Researcher: What surface does the binder cover?

Modeller: A mostly greasy face on the DUF2267 domain-containing protein from Tunicatimonas pelagia. Several of the target's helices build it, with a loop at one edge and some polar and charged groups around it. The binder is a small helical protein whose first helix makes most of the contacts, while its second adds a few more.

Researcher: These are the sequences, each numbered from its first residue.
Target: MPKLSQYHRLHLTYLDEILVPIARELGYSENTEQALALIESLFSTICRILPFSQAIQLFTALPLPFQALTLGRWEVDRWLPNPITSLSDLLDEVVASHPQLYPKGETGKVLAQHTLLAIMKVVSVHTSPPELEQIISVLPSDARERIYASIALYHHNQINTPTSKVSTL
Starting binder, our first baseline: HLSEEEEQKAIDEFRYEIVKRALVPIDKYFEITGDADEVIEILKDMLEVTKAEKSQEAIRELLAYVKRKKQ

The two are predicted to dock like this:
Amino acid sequence: MPKLSQYHRLHLTYLDEILVPIARELGYSENTEQALALIESLFSTICRILPFSQAIQLFTALPLPFQALTLGRWEVDRWLPNPITSLSDLLDEVVASHPQLYPKGETGKVLAQHTLLAIMKVVSVHTSPPELEQIISVLPSDARERIYASIALYHHNQINTPTSKVSTL
Amino acid sequence: HLSEEEEQKAIDEFRYEIVKRALVPIDKYFEITGDADEVIEILKDMLEVTKAEKSQEAIRELLAYVKRKKQ
Repeated sequence: MPKLSQYHRLHLTYLDEILVPIARELGYSENTEQALALIESLFSTICRILPFSQAIQLFTALPLPFQALTLGRWEVDRWLPNPITSLSDLLDEVVASHPQLYPKGETGKVLAQHTLLAIMKVVSVHTSPPELEQIISVLPSDARERIYASIALYHHNQINTPTSKVSTL
Repeated sequence: HLSEEEEQKAIDEFRYEIVKRALVPIDKYFEITGDADEVIEILKDMLEVTKAEKSQEAIRELLAYVKRKKQ
């Protein structure tokens, strides 16, 4: 077990580099416990509803800290009668599967969508364009435009801050 | 503060632990479905994106097992 304590310390360091930015996108300043629960609810739902080969495809493209979050979430012998094919149905399933975590009604669905977009913004900083495309490709096709638009806006806001490349010249 | 060499070694060992953990549900999926062709494709895809020698060895071990069971 000595390897595990060393790996846990490194894993927590990477989660701070991922988890803190996501928490800030969600409005949870430095309190990351709620953000982590929301992130896990998204991955748990996605990993449960995807065909197993697509769940592995997602896993292999994810940055290492997110790979660690997906382990143990796979329900290998569980299949939905009908695959989820829309972003709206995915978000409904997230909320329905985690009633203690999400407010009832539209507010919960908005929170689930906000969480997905926050994850994708931060993931995009840590992936190559092909890896990002592979991740987005396992999500409902109607989410694609919204995700890429959110990512583009996120990067645009980073460029226009005083800490951009222009400010260091 | 870890040196760059020490940090890379720790990252590689963490990747190895992650790969070992991921092979467990893949092995279980094979036991449940018996679908050797799908599992072979999954493992080949994982191997293609895996750089660390220890991780590749673990994937190849399960791949060899599944190929043997297919015959």
How are the mutants judged?

Modeller: Models generate each interface and a predicted binding effect is scored from it, so structures and rankings alike are computed, not measured. All swaps are in the binder, and a mutant becomes the baseline only if it ranks higher.

Researcher: The first mutant carries I18->L and R21->W, both in helix 1. I18 packs against target F59, L64, A68 and L71, and R21 against target L71. What happens?

Modeller: The ranking is essentially unchanged, so the baseline stays. L18 keeps target L64, A68 and L71 but not F59, while W21 reaches target M1, L4 and L71. Perhaps the wider reach of W21 offsets the lost contact, though the pair can't be separated.

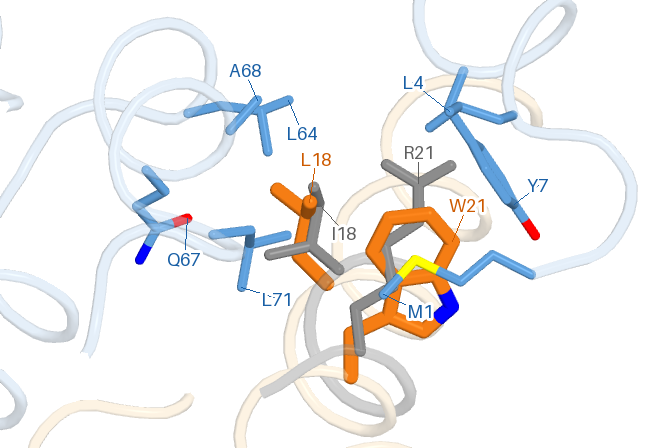
I18->L and R21->W beside target residues M1, L4, L64, A68 and L71, with the old side chain gray, the new one orange and the target blue. Each close-up shows one of several predicted models, with close polar atoms joined by dashes; the text goes by what most predictions agree on, which may be fewer bonds.

Researcher: Next come R15->L, Y29->Q and M46->R. In the baseline, R15 lies on target L64, Y29 on target F52 and W79, and M46, in helix 2, on target I56.

Modeller: The modelled interface deteriorates drastically, and the baseline is kept. The model finds no pose it trusts, so there are no new contacts to read. A charged R46 probably suits greasy I56 poorly, but three swaps share the result.

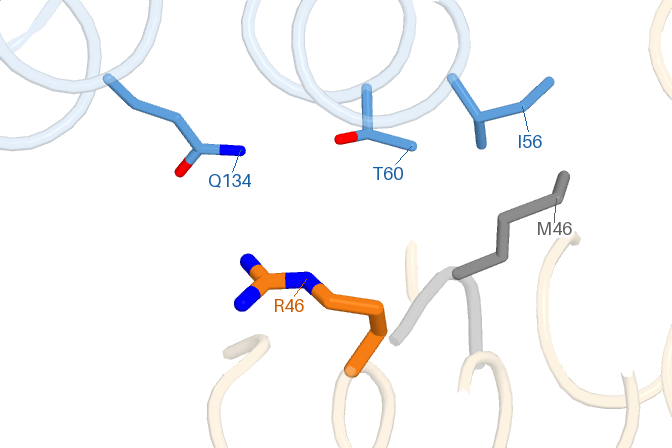
M46->R laid onto the earlier pose, near target residues I56, T60 and Q134.

Researcher: What about F14->N alone? F14 packs against target Y7, H11 and L64.

Modeller: This mutant ranks lower and is dropped. N14 makes only loose contact with target Q6, R9, L10 and L64, and nearby I11 lets go of target Y14. Asparagine is smaller and polar, so it likely can't replace the broad aromatic ring.

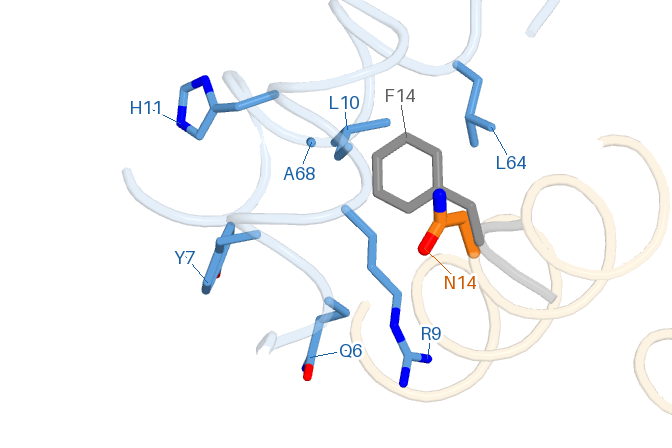
F14->N with target residues Y7, L10, H11 and L64.

Researcher: Now R15->E with M46->L. R15 touches target L64, and M46 touches target I56.

Modeller: It ranks higher and becomes the baseline. E15 still packs on target L64, L46 now meets target F59, and F14 adds target A68. Leucine keeps position 46 greasy, which plausibly suits F59, but the gain belongs to the pair.

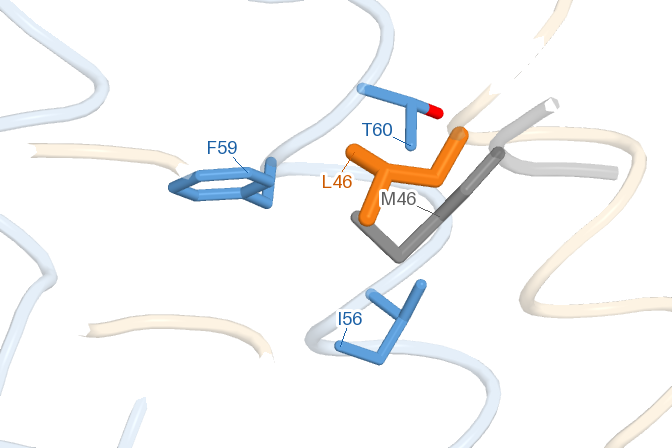
M46->L with target residues I56, F59 and T60.

Researcher: From there, K28->I and L46->Q. K28 sits on target V76, and L46 on target F59.

Modeller: A steep fall in the ranking leaves the baseline in place. The binder has no dependable predicted placement. Glutamine's polar end may be a poor partner for F59, although K28->I could also be responsible.

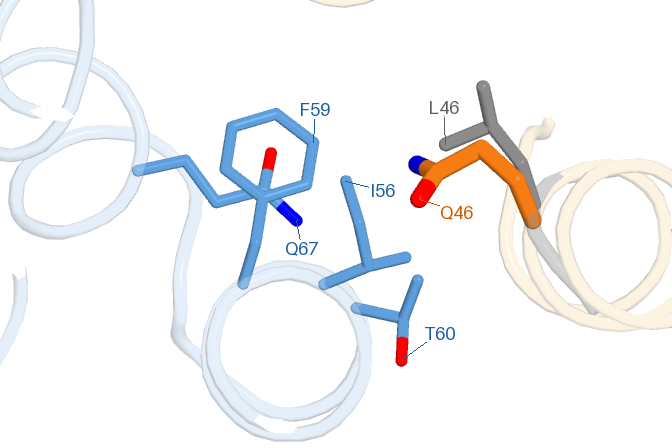
L46->Q laid onto the earlier pose, near target residues I56, F59 and T60.

Researcher: The next mutant combines F14->Y, T33->V and I42->N. F14 covers target Y7, H11, Y14, L64 and A68; T33 has no steady contact; I42, in helix 2, packs on target F52 and I56.

Modeller: Far lower in the ranking, so it isn't carried forward. The prediction gives no reliable pose. Putting polar N42 against two greasy residues is a likely problem, but the mutant doesn't show which swap matters.

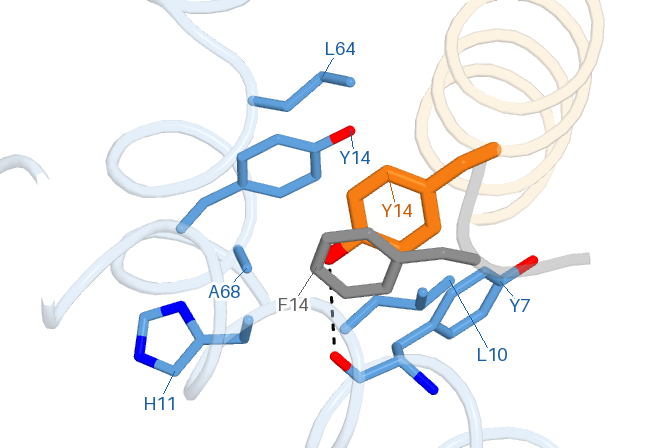
F14->Y with target residues Y7, H11, Y14 and L64.

Researcher: And L2->A with P25->Y? L2, in the loop before helix 1, makes slight contact with target Q6 and R9, while P25 packs on target F52 and W74.

Modeller: The modelled interface deteriorates severely, and the baseline holds. No trustworthy arrangement emerges. Tyrosine is much bulkier than proline and may crowd that spot, yet L2->A is not excluded as a cause.

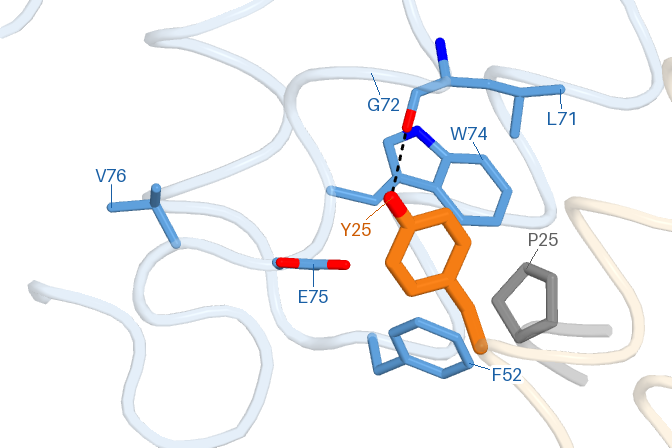
P25->Y with target residues F52, L71, W74 and V76.

Researcher: Take P25->M and I26->F together. P25 touches target F52 and W74, and its neighbour I26 touches target F52 and I56.

Modeller: This one drops a long way and is set aside. M25 packs on target L71, W74 and V76, and F26 keeps both of I26's partners, but L46 loses target F59. Two larger side chains may push the helices off their best fit; the contacts alone don't settle it.

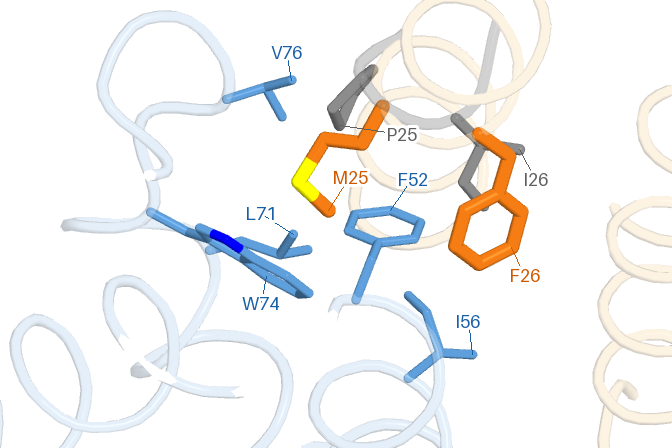
P25->M and I26->F with target residues F52, I56, L71, W74 and V76.

Researcher: Then E15->Q and I32->N. E15 lies on target L64, and I32, near the end of helix 1, on target W79.

Modeller: The modelled interface improves, giving a new baseline. Q15 keeps L64. N32 hydrogen-bonds to the backbone of target V76 and to target D77, contacts that isoleucine's side chain can't make. That probably helps, though Q15 arrives with it.

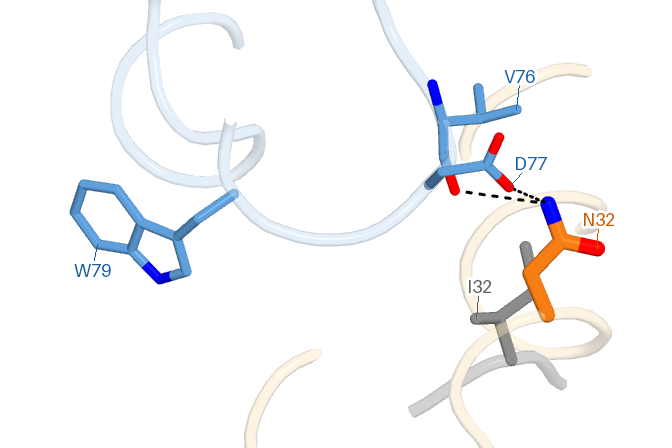
I32->N with target residues V76, D77 and W79.

Researcher: Next, E13->N and L46->F. E13 only grazes target Y7, and L46 packs on target F59.

Modeller: Its rank falls sharply, and the baseline remains. N13 hydrogen-bonds to target Y7, and F46 covers target F59 and T60. Meanwhile E17 leaves Y7 and N32 loses its bond to the V76 backbone. Those losses may outweigh the gains, but this mutant doesn't assign the blame.

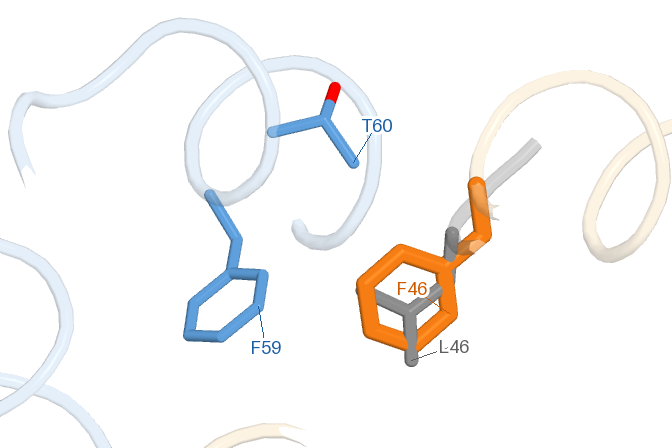
L46->F, in the mutant that also has E13->N, with target residues F59 and T60.

Researcher: How does L46->F do alone, given that L46 sits on target F59?

Modeller: Much lower than the baseline, which stays. F46 again packs on F59 and T60, and F14 and I18 even gain target A68 and Q67. Against that, F14 loses target Y14, and N32 its bond to the V76 backbone. Phenylalanine is greasy enough, so its extra bulk is the likelier fault.

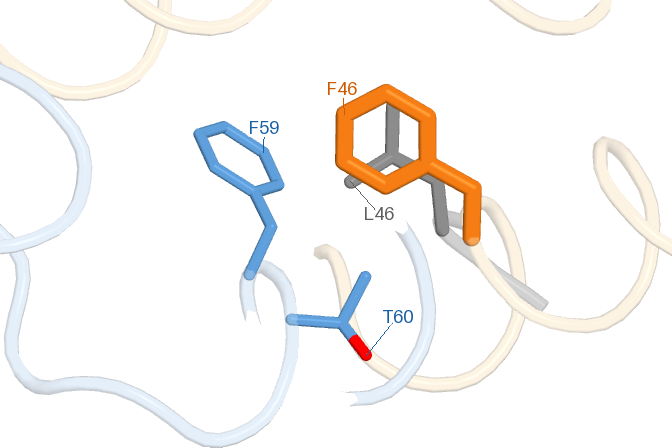
L46->F as a single swap, with target residues F59 and T60.

Researcher: E17->P is another single swap. E17, mid-helix, packs on target Y7.

Modeller: The ranking collapses, and the swap is rejected. No firm pose is predicted. Proline lacks the backbone N-H that helices use for hydrogen bonding, so it probably disturbs helix 1 itself, beyond the contact with Y7.

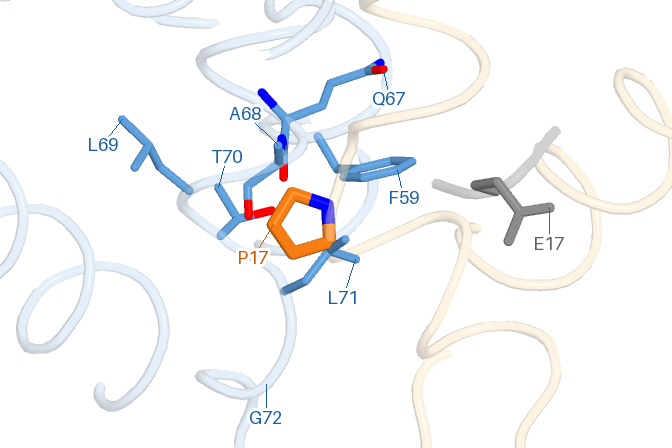
E17->P laid onto the earlier pose, near target residues F59, A68 and L71.

Researcher: What follows from L2->E, I11->V and A22->R? L2 brushes target Q6, I11 packs on target L10, and A22 on target F59 and W74.

Modeller: A far poorer rank, with the baseline retained. The modelled complex has no well-defined pose. Long, charged R22 is a plausible misfit between F59 and W74, but the three swaps can't be told apart.

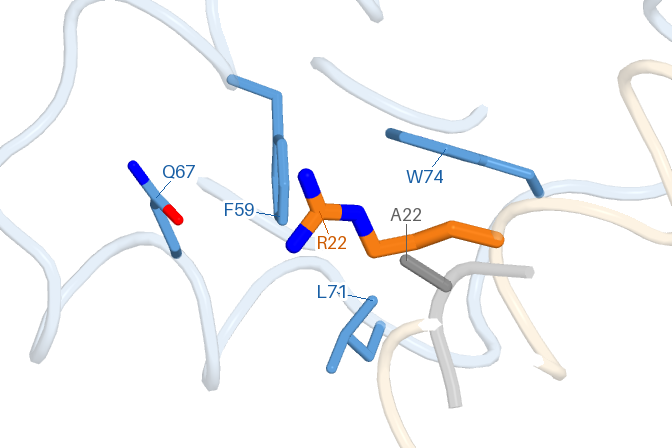
A22->R with target residues F59, Q67, L71 and W74.

Researcher: And A10->V plus A22->P? A10 lightly touches target L10, while A22 packs on target F59 and W74.

Modeller: The modelled interface deteriorates greatly, so nothing changes in the baseline. Again the prediction doesn't commit to a pose. Proline at 22 may disrupt the helix, although A10->V could contribute.

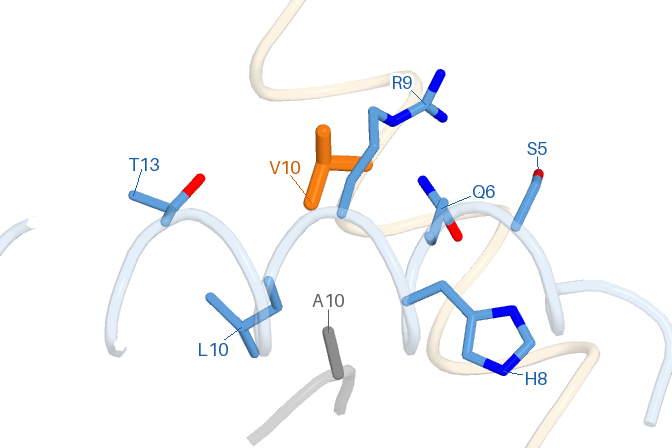
A10->V laid onto the earlier pose, near target residues Q6, R9, L10 and T13.

Researcher: Now F14->Y by itself. In this baseline F14 packs on target H11, Y14 and L64.

Modeller: It ranks higher, and Y14 enters the baseline. The binder's Y14 keeps all three partners, adds target L10 and P65, and hydrogen-bonds to target H11. The likely reason is that tyrosine retains the aromatic ring and brings a hydroxyl.

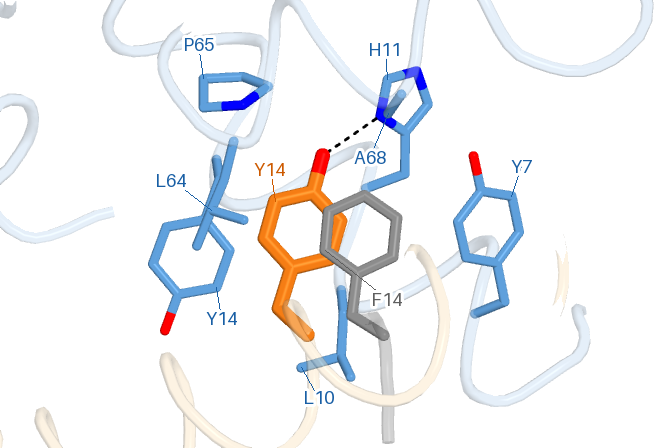
F14->Y with target residues L10, H11, Y14, L64 and P65.

Researcher: Then I11->M and A22->V. I11 packs on target Y14 and T168, and A22 on target F59 and W74.

Modeller: The mutant ranks lower and is not kept. M11 holds Y14 but not T168; V22 holds F59 and trades W74 for target L71. N32 also loses target D77. Valine's extra size may disturb the close fit at 22, but I11->M is equally open to suspicion.

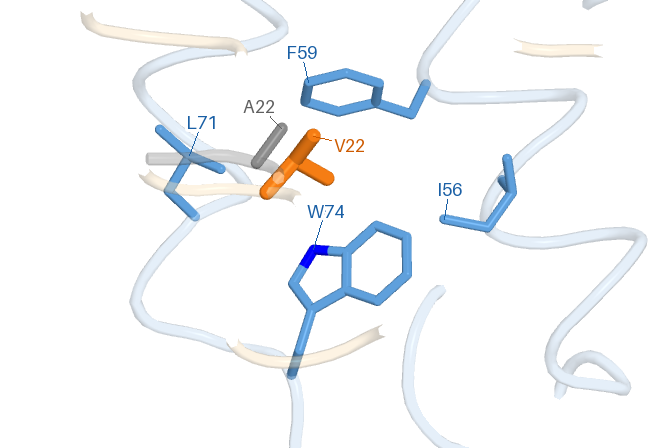
A22->V with target residues F59, L71 and W74.

Researcher: P25->F and Y29->N come next. P25 packs on target W74, and Y29 on target F52 and V76.

Modeller: A large drop, and the baseline survives. F25 keeps W74, but N29 keeps only F52, while R21 loses target Y7 and N32 loses D77. Smaller, polar N29 probably covers less greasy surface; F25's share is unknown.

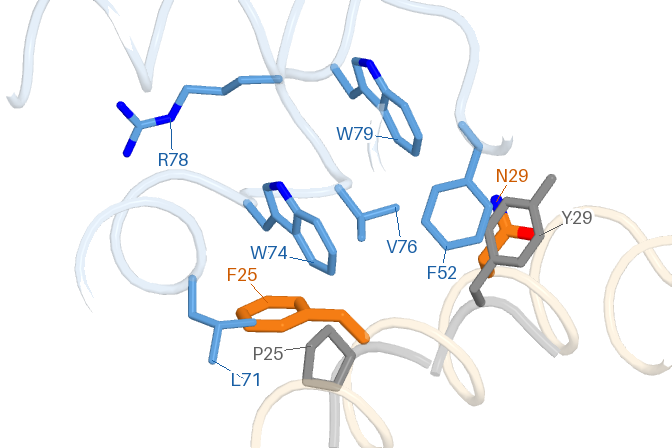
P25->F and Y29->N with target residues F52, W74 and V76.

Researcher: How about Q15->M, Y29->V and L46->Q? Q15 touches target L64, Y29 touches target F52 and V76, and L46 touches target F59 and T60.

Modeller: This ranks far lower and goes no further. The model can't place the binder with any certainty. Losing the aromatic ring at 29 and adding a polar group at 46 are both reasonable suspects.

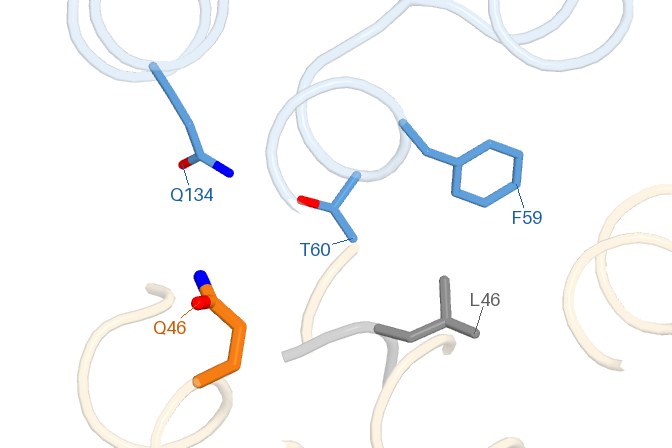
L46->Q laid onto the earlier pose, near target residues F59, T60 and Q134.

Researcher: The last mutant has E13->R, Q15->E and V24->P. E13 makes faint contact with target Q6 and L10, Q15 packs on target L64, and V24 has no steady contact.

Modeller: The modelled interface improves, and all three swaps are carried forward. R13 packs properly on Q6 and L10, E15 keeps L64, and P24 still touches nothing steadily. Arginine's longer side chain may explain the firmer contact at 13, but the gain is shared.

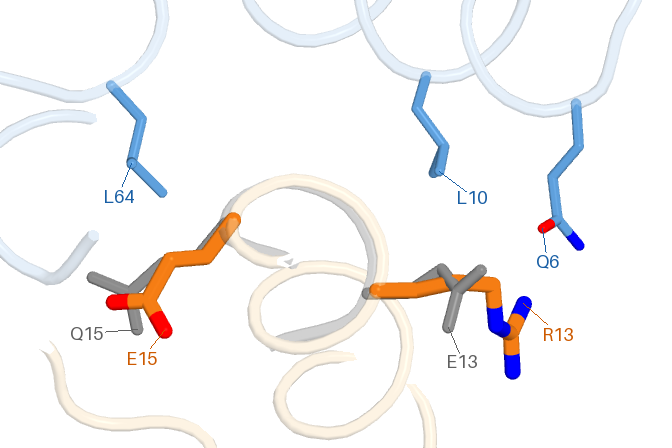
E13->R and Q15->E with target residues Q6, L10 and L64.

Researcher: So which design finishes on top?

Modeller: That last mutant, predicted to rank far above the start. It carries E13->R, F14->Y, R15->E, V24->P, I32->N and M46->L.
Final binder: HLSEEEEQKAIDRYEYEIVKRALPPIDKYFENTGDADEVIEILKDLLEVTKAEKSQEAIRELLAYVKRKKQ

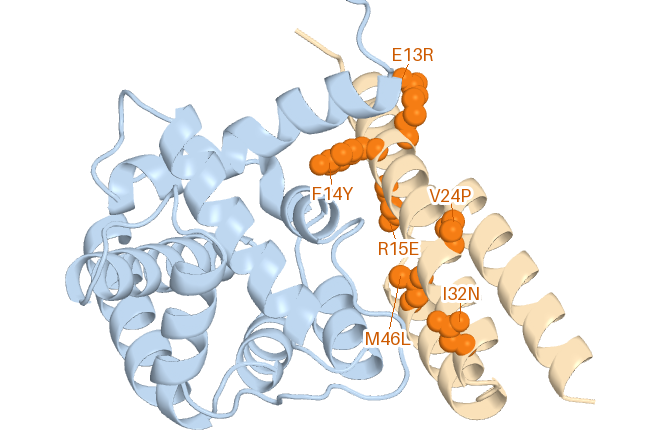
The whole final complex, with the target pale blue, the binder pale orange and the side chains that differ from the start shown as orange spheres.

Researcher: What does this target want from a binder?

Modeller: The predictions favor a greasy stripe along helix 1, backed by helix 2. I18 covers target F59, L64, A68 and L71, and leucine there looks tolerable. I26 and I42 pack on target F52 and I56. Position 14 wants an aromatic side chain, best of all tyrosine, which also bonds to target H11; asparagine alone does worse there.

Position 46 favors leucine. Phenylalanine alone ranks far lower, and arginine and glutamine appear only in mutants that fail badly in the predictions. At 22 and 25, the small A22 and compact P25 are the safer choices near target W74, and Y29 is worth keeping by target F52 and V76. Every replacement at these three sites ranks lower, but always alongside other swaps.

Around the edge, polar groups fit: N32 bonds to the V76 backbone, R13 rests on Q6 and L10, and E15 or Q15 sits on L64. These come from improved mutants with several swaps, so their separate worth is unproven. Avoid proline at 17, and be wary of it at 22; P24, beside the existing P25, is accepted in a mutant that improves. Whether any of these designs really binds remains unknown.